The starting design is a 124-residue nanobody modelled against a cupin domain protein of the (S)-ureidoglycine aminohydrolase family from Cellvibrionales. Its CDR3 loop lays hydrophobic side chains across the target's strands, with CDR1 adding hydrogen bonds and CDR2 resting at the end of one strand. None of these binders was made or assayed, so structures and outcomes alike are computed.

Target: MSAKAEVSILGLNADQLREMELESIPPWPDELVLSGTNKHWQKILHLGEFVVVLYESEAAVIDVSYPFPYDEYVLVLEGEVILTSTSGERQRYSVGESFVVPKGWMGTWDMPVKYREKIVVERKAWDESEG

Starting binder: ELQLVESGGGLVQAGGSLTVSCAASGRISSNFLVGWSRQAPGKERELVAGILLDGYTHYADSVKGRFTISRDNAKNTLYLQMNSLKPEDTAMYYCAAIFLYFGLGRRTKEFAYWGQGTQVTVSG

Computed backbone of the complex, before any changes:
């Protein structure tokens, strides 16, 4: 069996990203779930110099009461999210919008309906965040 | 529950080759980084090679170009082909599966599964 040395573009259109089946992931600790069913899914699309992930949640409000460990670029694929920082600043994003959660950010993620996002993180920052 | 069983270790001359295998007894989802770590006596465990379900591979600098990781999804088995072996490659080789998840910025290695290890000894 021979290995190919070629590198190919990984591309998925918007419909594929929204409709791709994801795998169930462990629930949040109950104390961080302010409301909702605590059911979540993900699929790692790429693990290279960038980490690209699809994440999905049923409607929930999650208390992210610890500093975000790295910058995280987010593109909203389904639903909406309302982010409320610990200082009270409130921002809302819906399908087709994007934002960056900067390292150190803390607050709540309110997903009032089923929510799906694409995440991009620098690989080195992600690796270093937990050793 | 996922169980990992290594095999194929042994004694080999420097410059030789050896393949170690890891059989999994449960489903390995796309959210696992599966791979090989090694631990020589008196040293810390070192990640040697990893592979995701989509075929992405990672190697430690110390083995890059000499070792090749692969997997056979039909047999639920992970392989490490080790070429151009050196005495410093002598170690207990452990198969591992590390869950990689992203829940609003969280990441943990606490959901890792480890095998019992297979000894590789390189003489010369």
């Amino acid at each position: 069996m021979s290995a190919k040395a070629e590198v190919s573009i990984l591309g998925l259109n918007a419909d594929q990203l929204r409709e791709m089946e994801l795998e169930s992931i462990p629930p949040w600790p109950d104390e961080l779930v302010l409301s909702g069913t605590n059911k979540h899914w993900q699929k790692i699309l790429h693990l290279g110099e960038f980490v690209v992930v699809l994440y999905e949640s049923e409607a929930a409000v999650i208390d992210v009461s610890y500093p975000f460990p790295y910058d995280e670029y987010v593109l909203v694929l389904e639903g909406e999210v309302i982010l409320t920082s610990t200082s009270g600043e409130r921002q809302r994003y819906s399908v087709g919008e994007s934002f960056v959660v900067p390292k150190g950010w803390m607050g709540t993620w309110d997903m009032p309906v089923k929510y799906r996002e694409k995440i991009v993180v620098e690989r080195k920052a992600w690796d270093e965040s937990e050793g | 529950e996922l169980q990992l069983v290594e095999s194929g270790g042994g004694l080999v001359q420097a410059g030789g080759s050896l393949t170690v295998s890891c059989a999994a007894s449960g489903r390995i989802s796309s959210n696992f980084l599966v791979g090989w770590s090694r631990q020589a006596p008196g040293k810390e465990r070192e990640l040697v090679a990893g592979i995701l379900l989509d075929g992405y591979t990672h190697y430690a600098d110390s083995v890059k170009g000499r070792f090749t990781i692969s997997r056979d999804n039909a047999k639920n088995t992970l392989y490490l082909q080790m070429n151009s072996l050196k005495p410093e490659d002598t170690a207990m080789y452990y198969c591992a599966a590390i869950f990689l998840y992203f829940g609003l910025g969280r990441r943990t290695k606490e959901f890792a599964y480890w095998g019992q290890g297979t000894q590789v000894t390189v003489s010369g």

Numbering runs sequentially along each chain, without an antibody scheme, and residues are the binder's unless marked as the target's. Each round is compared with the baseline, the best design so far.

Round 1. What follows from L52S+Y56F in CDR2? Both original residues lie against target L47, and Y56 also touches target G48 and hydrogen-bonds to the target's R123 and L47 backbone.

Prediction: The variant scores above the start and becomes the baseline. S52 has no lasting contact, while F56 packs against target L10, H46 and L47. The tyrosine's hydrogen bonds appear dispensable, though either swap could supply the gain.

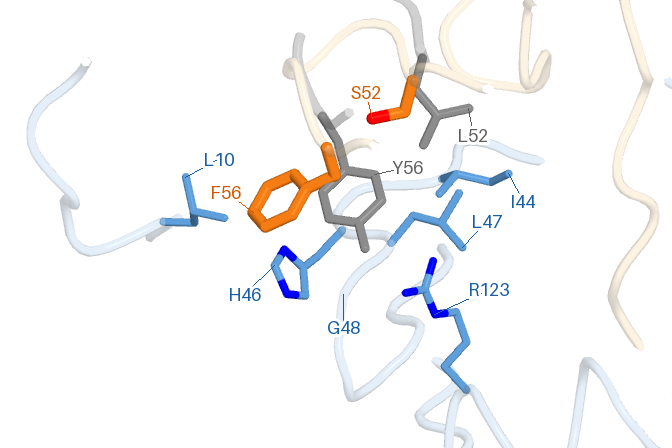
L52S+Y56F near target L10, H46, L47 and R123, with old side chains gray, new ones orange and target residues blue. Only one of the repeated predictions is pictured each time, with dashes for its possible hydrogen bonds; only those that persist from model to model count as bonds in the text.

Round 2. How does F56L+L104M fare? F56 has the contacts just described, and CDR3's L104 nestles among target W28, Y55, I62 and W109.

Prediction: Predicted binding is greatly reduced, and no reliable pose emerges. Both swaps preserve hydrophobicity, so shape probably matters at one or both sites.

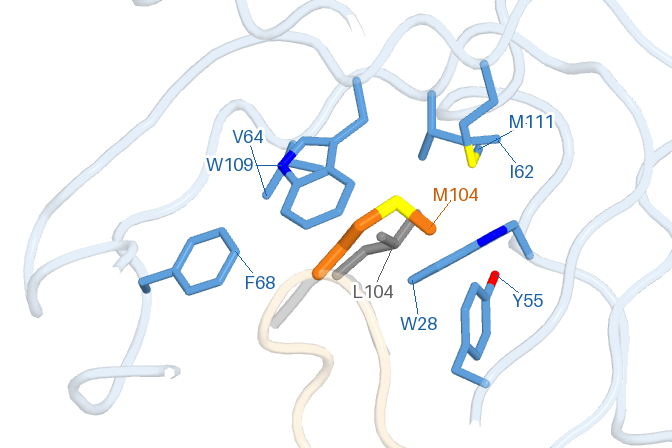
L104M among target W28, Y55, I62 and W109.

Round 3. CDR1's N31 hydrogen-bonds to target E23, Q42 and I44, while CDR3's G105 grazes target Y66, F68, P69, Y70 and E72. What does N31H+G105L do?

Prediction: It scores far below the baseline and cannot be placed with confidence. Histidine may disrupt the amide's hydrogen bonds, or leucine may crowd a space suited to glycine.

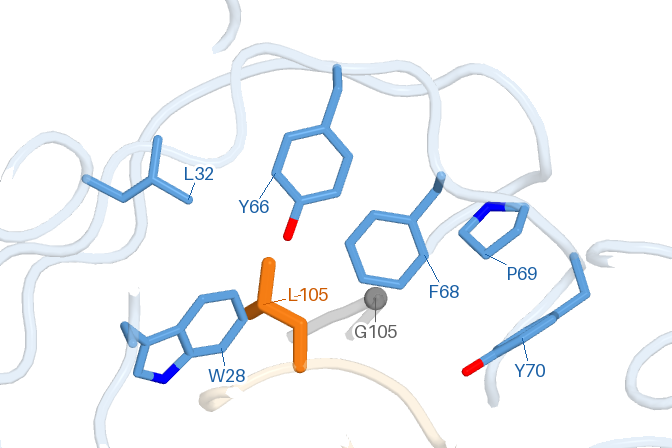
G105L, laid onto the earlier pose, beside target Y66, F68, P69 and Y70.

Round 4. What about V34M+F99L, where CDR1's V34 has no steady partner and CDR3's F99 leans on target I25?

Prediction: Predicted binding is essentially unchanged, and the baseline stays. M34 also lacks a partner, L99 only brushes target P26, and N31 loses its bond to target E23. The ring at 99 seems not to be essential.

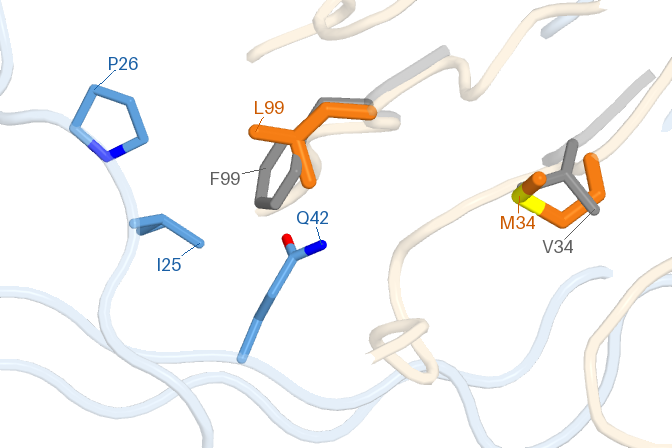
V34M+F99L with target I25, P26 and Q42.

Round 5. Neither L53 in CDR2 nor F111 in CDR3 consistently touches the target. How does L53F+F111N compare?

Prediction: The pair is computed to be favorable and is carried forward. Neither new side chain makes steady contact, but S52 now meets target L47 and D54 hydrogen-bonds to target H46. The benefit may come indirectly, through how the loops settle.

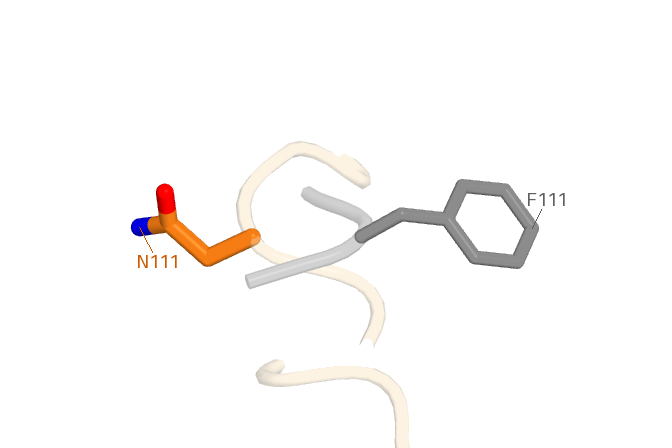
F111N, with no target residue near enough to draw.

Round 6. What is the effect of L104G+R107P in CDR3? L104 sits among target W28, Y55, I62 and W109, and R107 hydrogen-bonds to target W126, D127 and S129.

Prediction: Predicted affinity is much lower, with no dependable pose. Glycine removes a hydrophobic anchor, while proline cannot donate hydrogen bonds and restricts the backbone. Either could explain the drop.

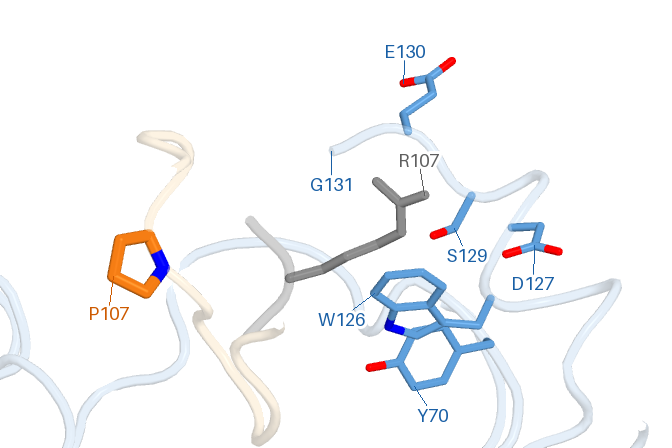
R107P, laid onto the earlier pose, near target W126, D127 and S129.

Round 7. CDR1's S30 hydrogen-bonds to the backbone of target I44. CDR3's L100 contacts target I44, L47 and W126, and its backbone bonds to target Q42. Where does S30Y+L100V land?

Prediction: It scores far below the baseline, and its placement is uncertain. Tyrosine may be too bulky for the serine's site, and valine may fall short of the hydrophobic patch.

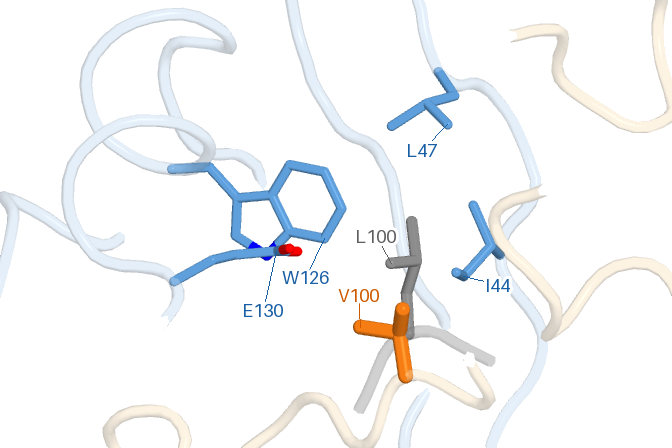
L100V beside target I44, L47 and W126.

Round 8. What happens with S30N+F102S? S30 bonds to target I44, while CDR3's F102 packs against target I44, V51, V53 and W126 and bonds through its backbone to target Q42.

Prediction: The variant underperforms in silico. N30 only skims target K43 and I44. S102 adds a hydrogen bond to target Q42 but loses target I44 and V51. The new bond probably cannot repay the lost packing and the lost bond at 30.

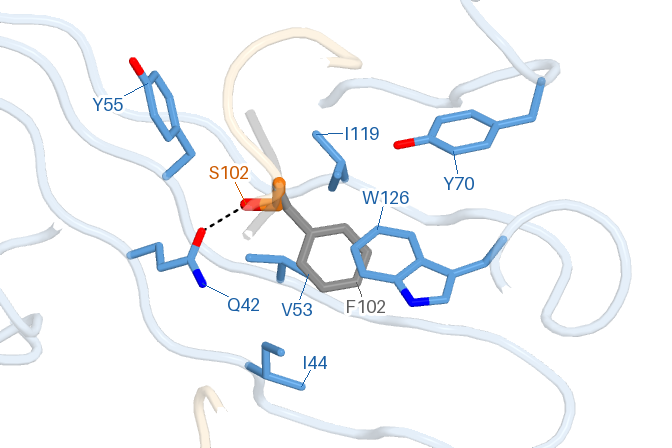
F102S among target Q42, I44, V53 and W126.

Round 9. L100 rests on target I44, L47 and W126, and the backbone of G105 now hydrogen-bonds to target Y66. What comes of L100S+G105I?

Prediction: The swaps are computed to be strongly unfavorable, leaving no trustworthy pose. Serine presumably gives up hydrophobic packing, and branched isoleucine may not adopt the glycine's backbone shape.

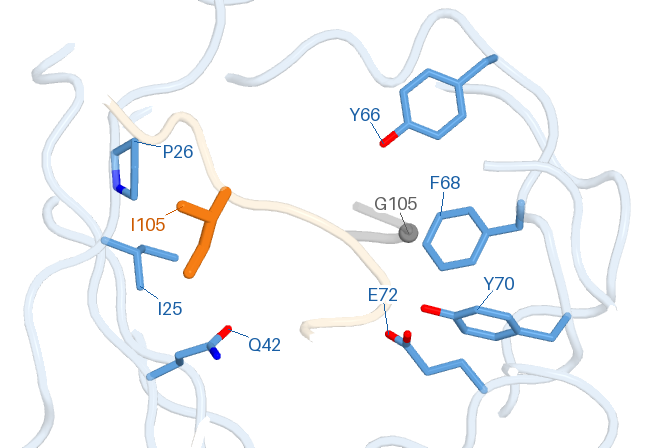
G105I, laid onto the earlier pose, near target Y66, F68, Y70 and E72.

Round 10. How does S30Y+F102S do, given S30's bond to target I44 and F102's seat on target I44, V51, V53 and W126?

Prediction: Predicted binding is sharply reduced, and the pose is unresolved. This variant differs from round 8's only at position 30, so alongside S102, tyrosine appears less tolerated than asparagine, perhaps because of its size.

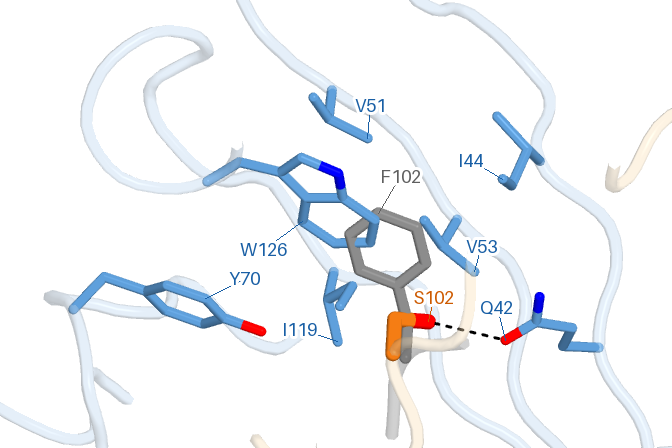
F102S with target Q42, I44, V51, V53 and W126.

Round 11. In CDR3, R107 bonds to the backbone of the target's helix residues W126, D127 and S129, while K109 has no regular contact. What does R107Y+K109L bring?

Prediction: Predicted affinity is lower, and the binder shifts. Y107 lies against target W28, L32 and Y66, L109 meets target P29, and R106 forms a salt bridge with target E130. These gains apparently do not replace arginine's hold on the helix.

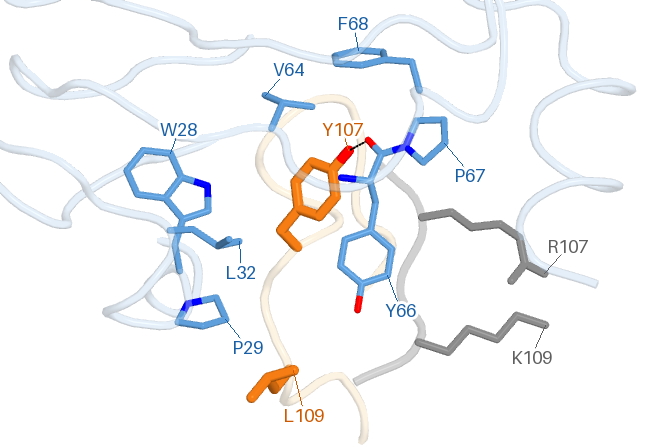
R107Y+K109L near target W28, P29, L32 and Y66, with the old binder laid onto the new pose.

Round 12. What results from L33Y+F56H, when CDR1's L33 touches target L47 and F56 now rests on target G48?

Prediction: It scores below the baseline. Y33 keeps the contact with target L47, but H56 scarcely reaches target L47 and G48, and D54 loses its bond to target H46. A more polar ring may suit this spot poorly, though L33Y could share the cost.

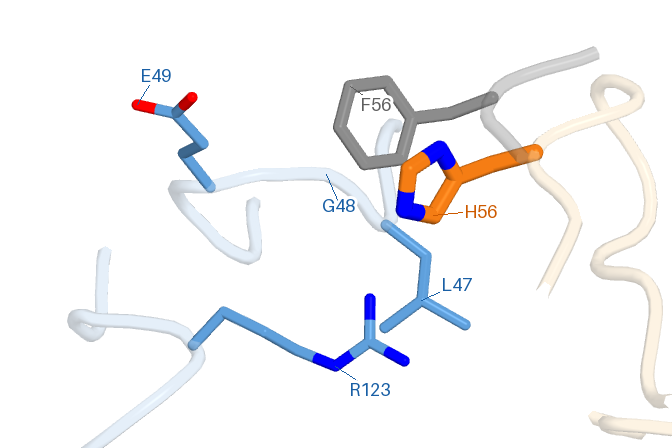
F56H beside target L47, G48, E49 and R123.

Round 13. CDR3's Y101 lies on target I25 and P26, and G103 lightly touches target W28, Y55 and I119. How does Y101S+G103P perform?

Prediction: It outperforms the baseline in silico and replaces it. S101 still meets target I25, and P103 packs against target I25, W28, H40 and Y55, although R107 loses its bonds to target S129. Proline plausibly fills spare room and stiffens the loop, but its effect is not separated from the serine's.

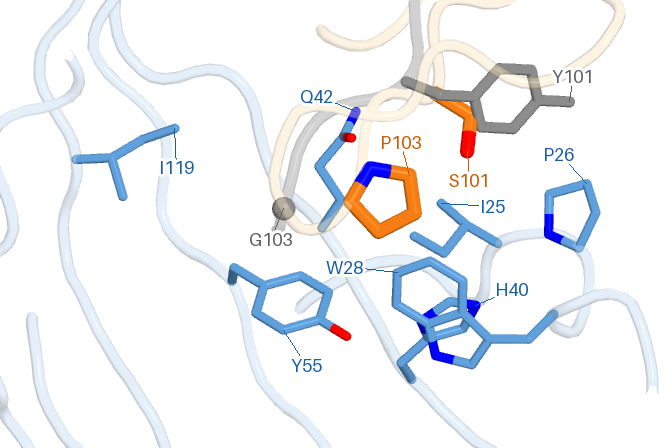
Y101S+G103P among target I25, P26, W28, H40 and Y55.

Round 14. What does G105L+R106Y change? G105 sits loosely by the target's loop around Y66 and Y70, and R106 lies along target W28, P29 and Y66.

Prediction: The pair is computed to be highly unfavorable. L105 contacts target W28, L32, V64 and Y66, and Y106 covers target P27, W28 and P29, bonding to the backbone of the first. However, F102 loses its packing against target Q42, I44 and V51, suggesting that the added bulk unseats the loop's core.

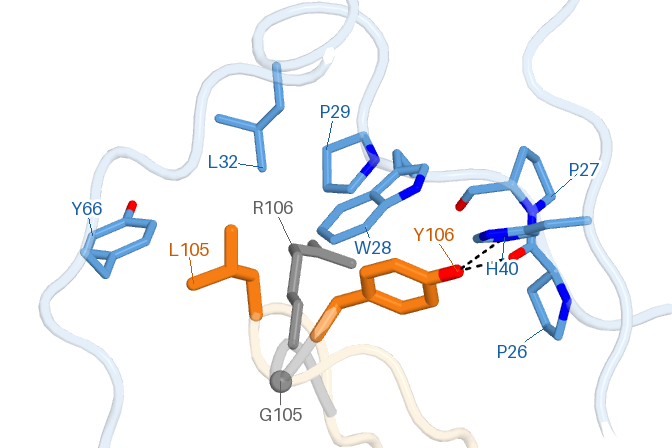
G105L+R106Y near target P27, W28, P29, L32 and Y66, with the old binder laid onto the new pose.

Round 15. With S30 bonded to the backbone of target I44 and S52 against target L47, how does S30Y+S52Y turn out?

Prediction: Predicted affinity is far lower, and the pose moves. Y30 hydrogen-bonds to target K43 and Y52 to target D127, but D54 parts from target H46, and F56 from target G48 and E49. Two large rings in place of serines probably push CDR2 out of position.

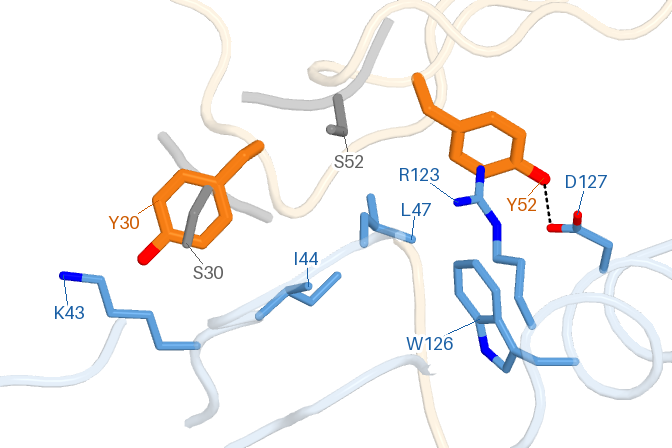
S30Y+S52Y with target K43, I44, L47, W126 and D127.

The best design is the baseline from round 13, carrying L52S+L53F+Y56F+Y101S+G103P+F111N. It scores far above the start, and its interface is predicted with moderate confidence.

Final binder: ELQLVESGGGLVQAGGSLTVSCAASGRISSNFLVGWSRQAPGKERELVAGISFDGFTHYADSVKGRFTISRDNAKNTLYLQMNSLKPEDTAMYYCAAIFLSFPLGRRTKENAYWGQGTQVTVSG

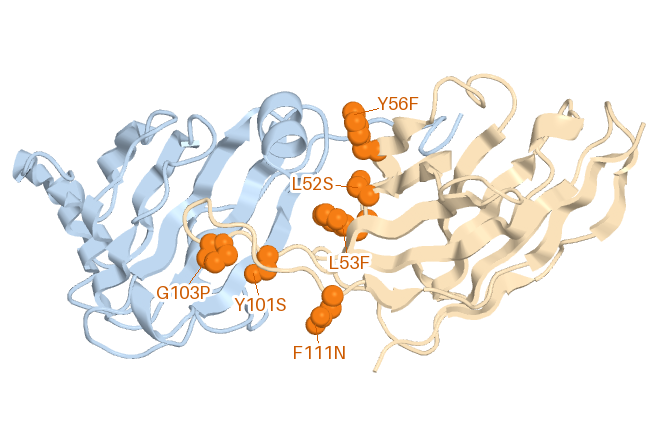
The final complex, with the target pale blue, the binder pale orange and side chains that differ from the start as orange spheres.

Against this target, the predictions favor a closely fitted hydrophobic CDR3: leucine at 100 and phenylalanine at 102 on the target's I44 and W126 patch, then proline at 103 and leucine at 104 against target W28 and Y55. Around that core they favor compact hydrogen-bonding residues at 30 and 31 for target E23, Q42 and I44, and arginine at 107, which finishes against target W126 and in a salt bridge with target E130. In CDR2, they favor a small residue at 52 and phenylalanine at 56 near target L47, with D54 bonding to target H46.

They disfavor bulk at 30, large side chains in place of G105, trimming 100, 102 or 104, and replacing R107. Because the swaps come in pairs, these preferences for single positions remain inferences. New contacts tend not to improve predicted binding when they come at the expense of these anchors.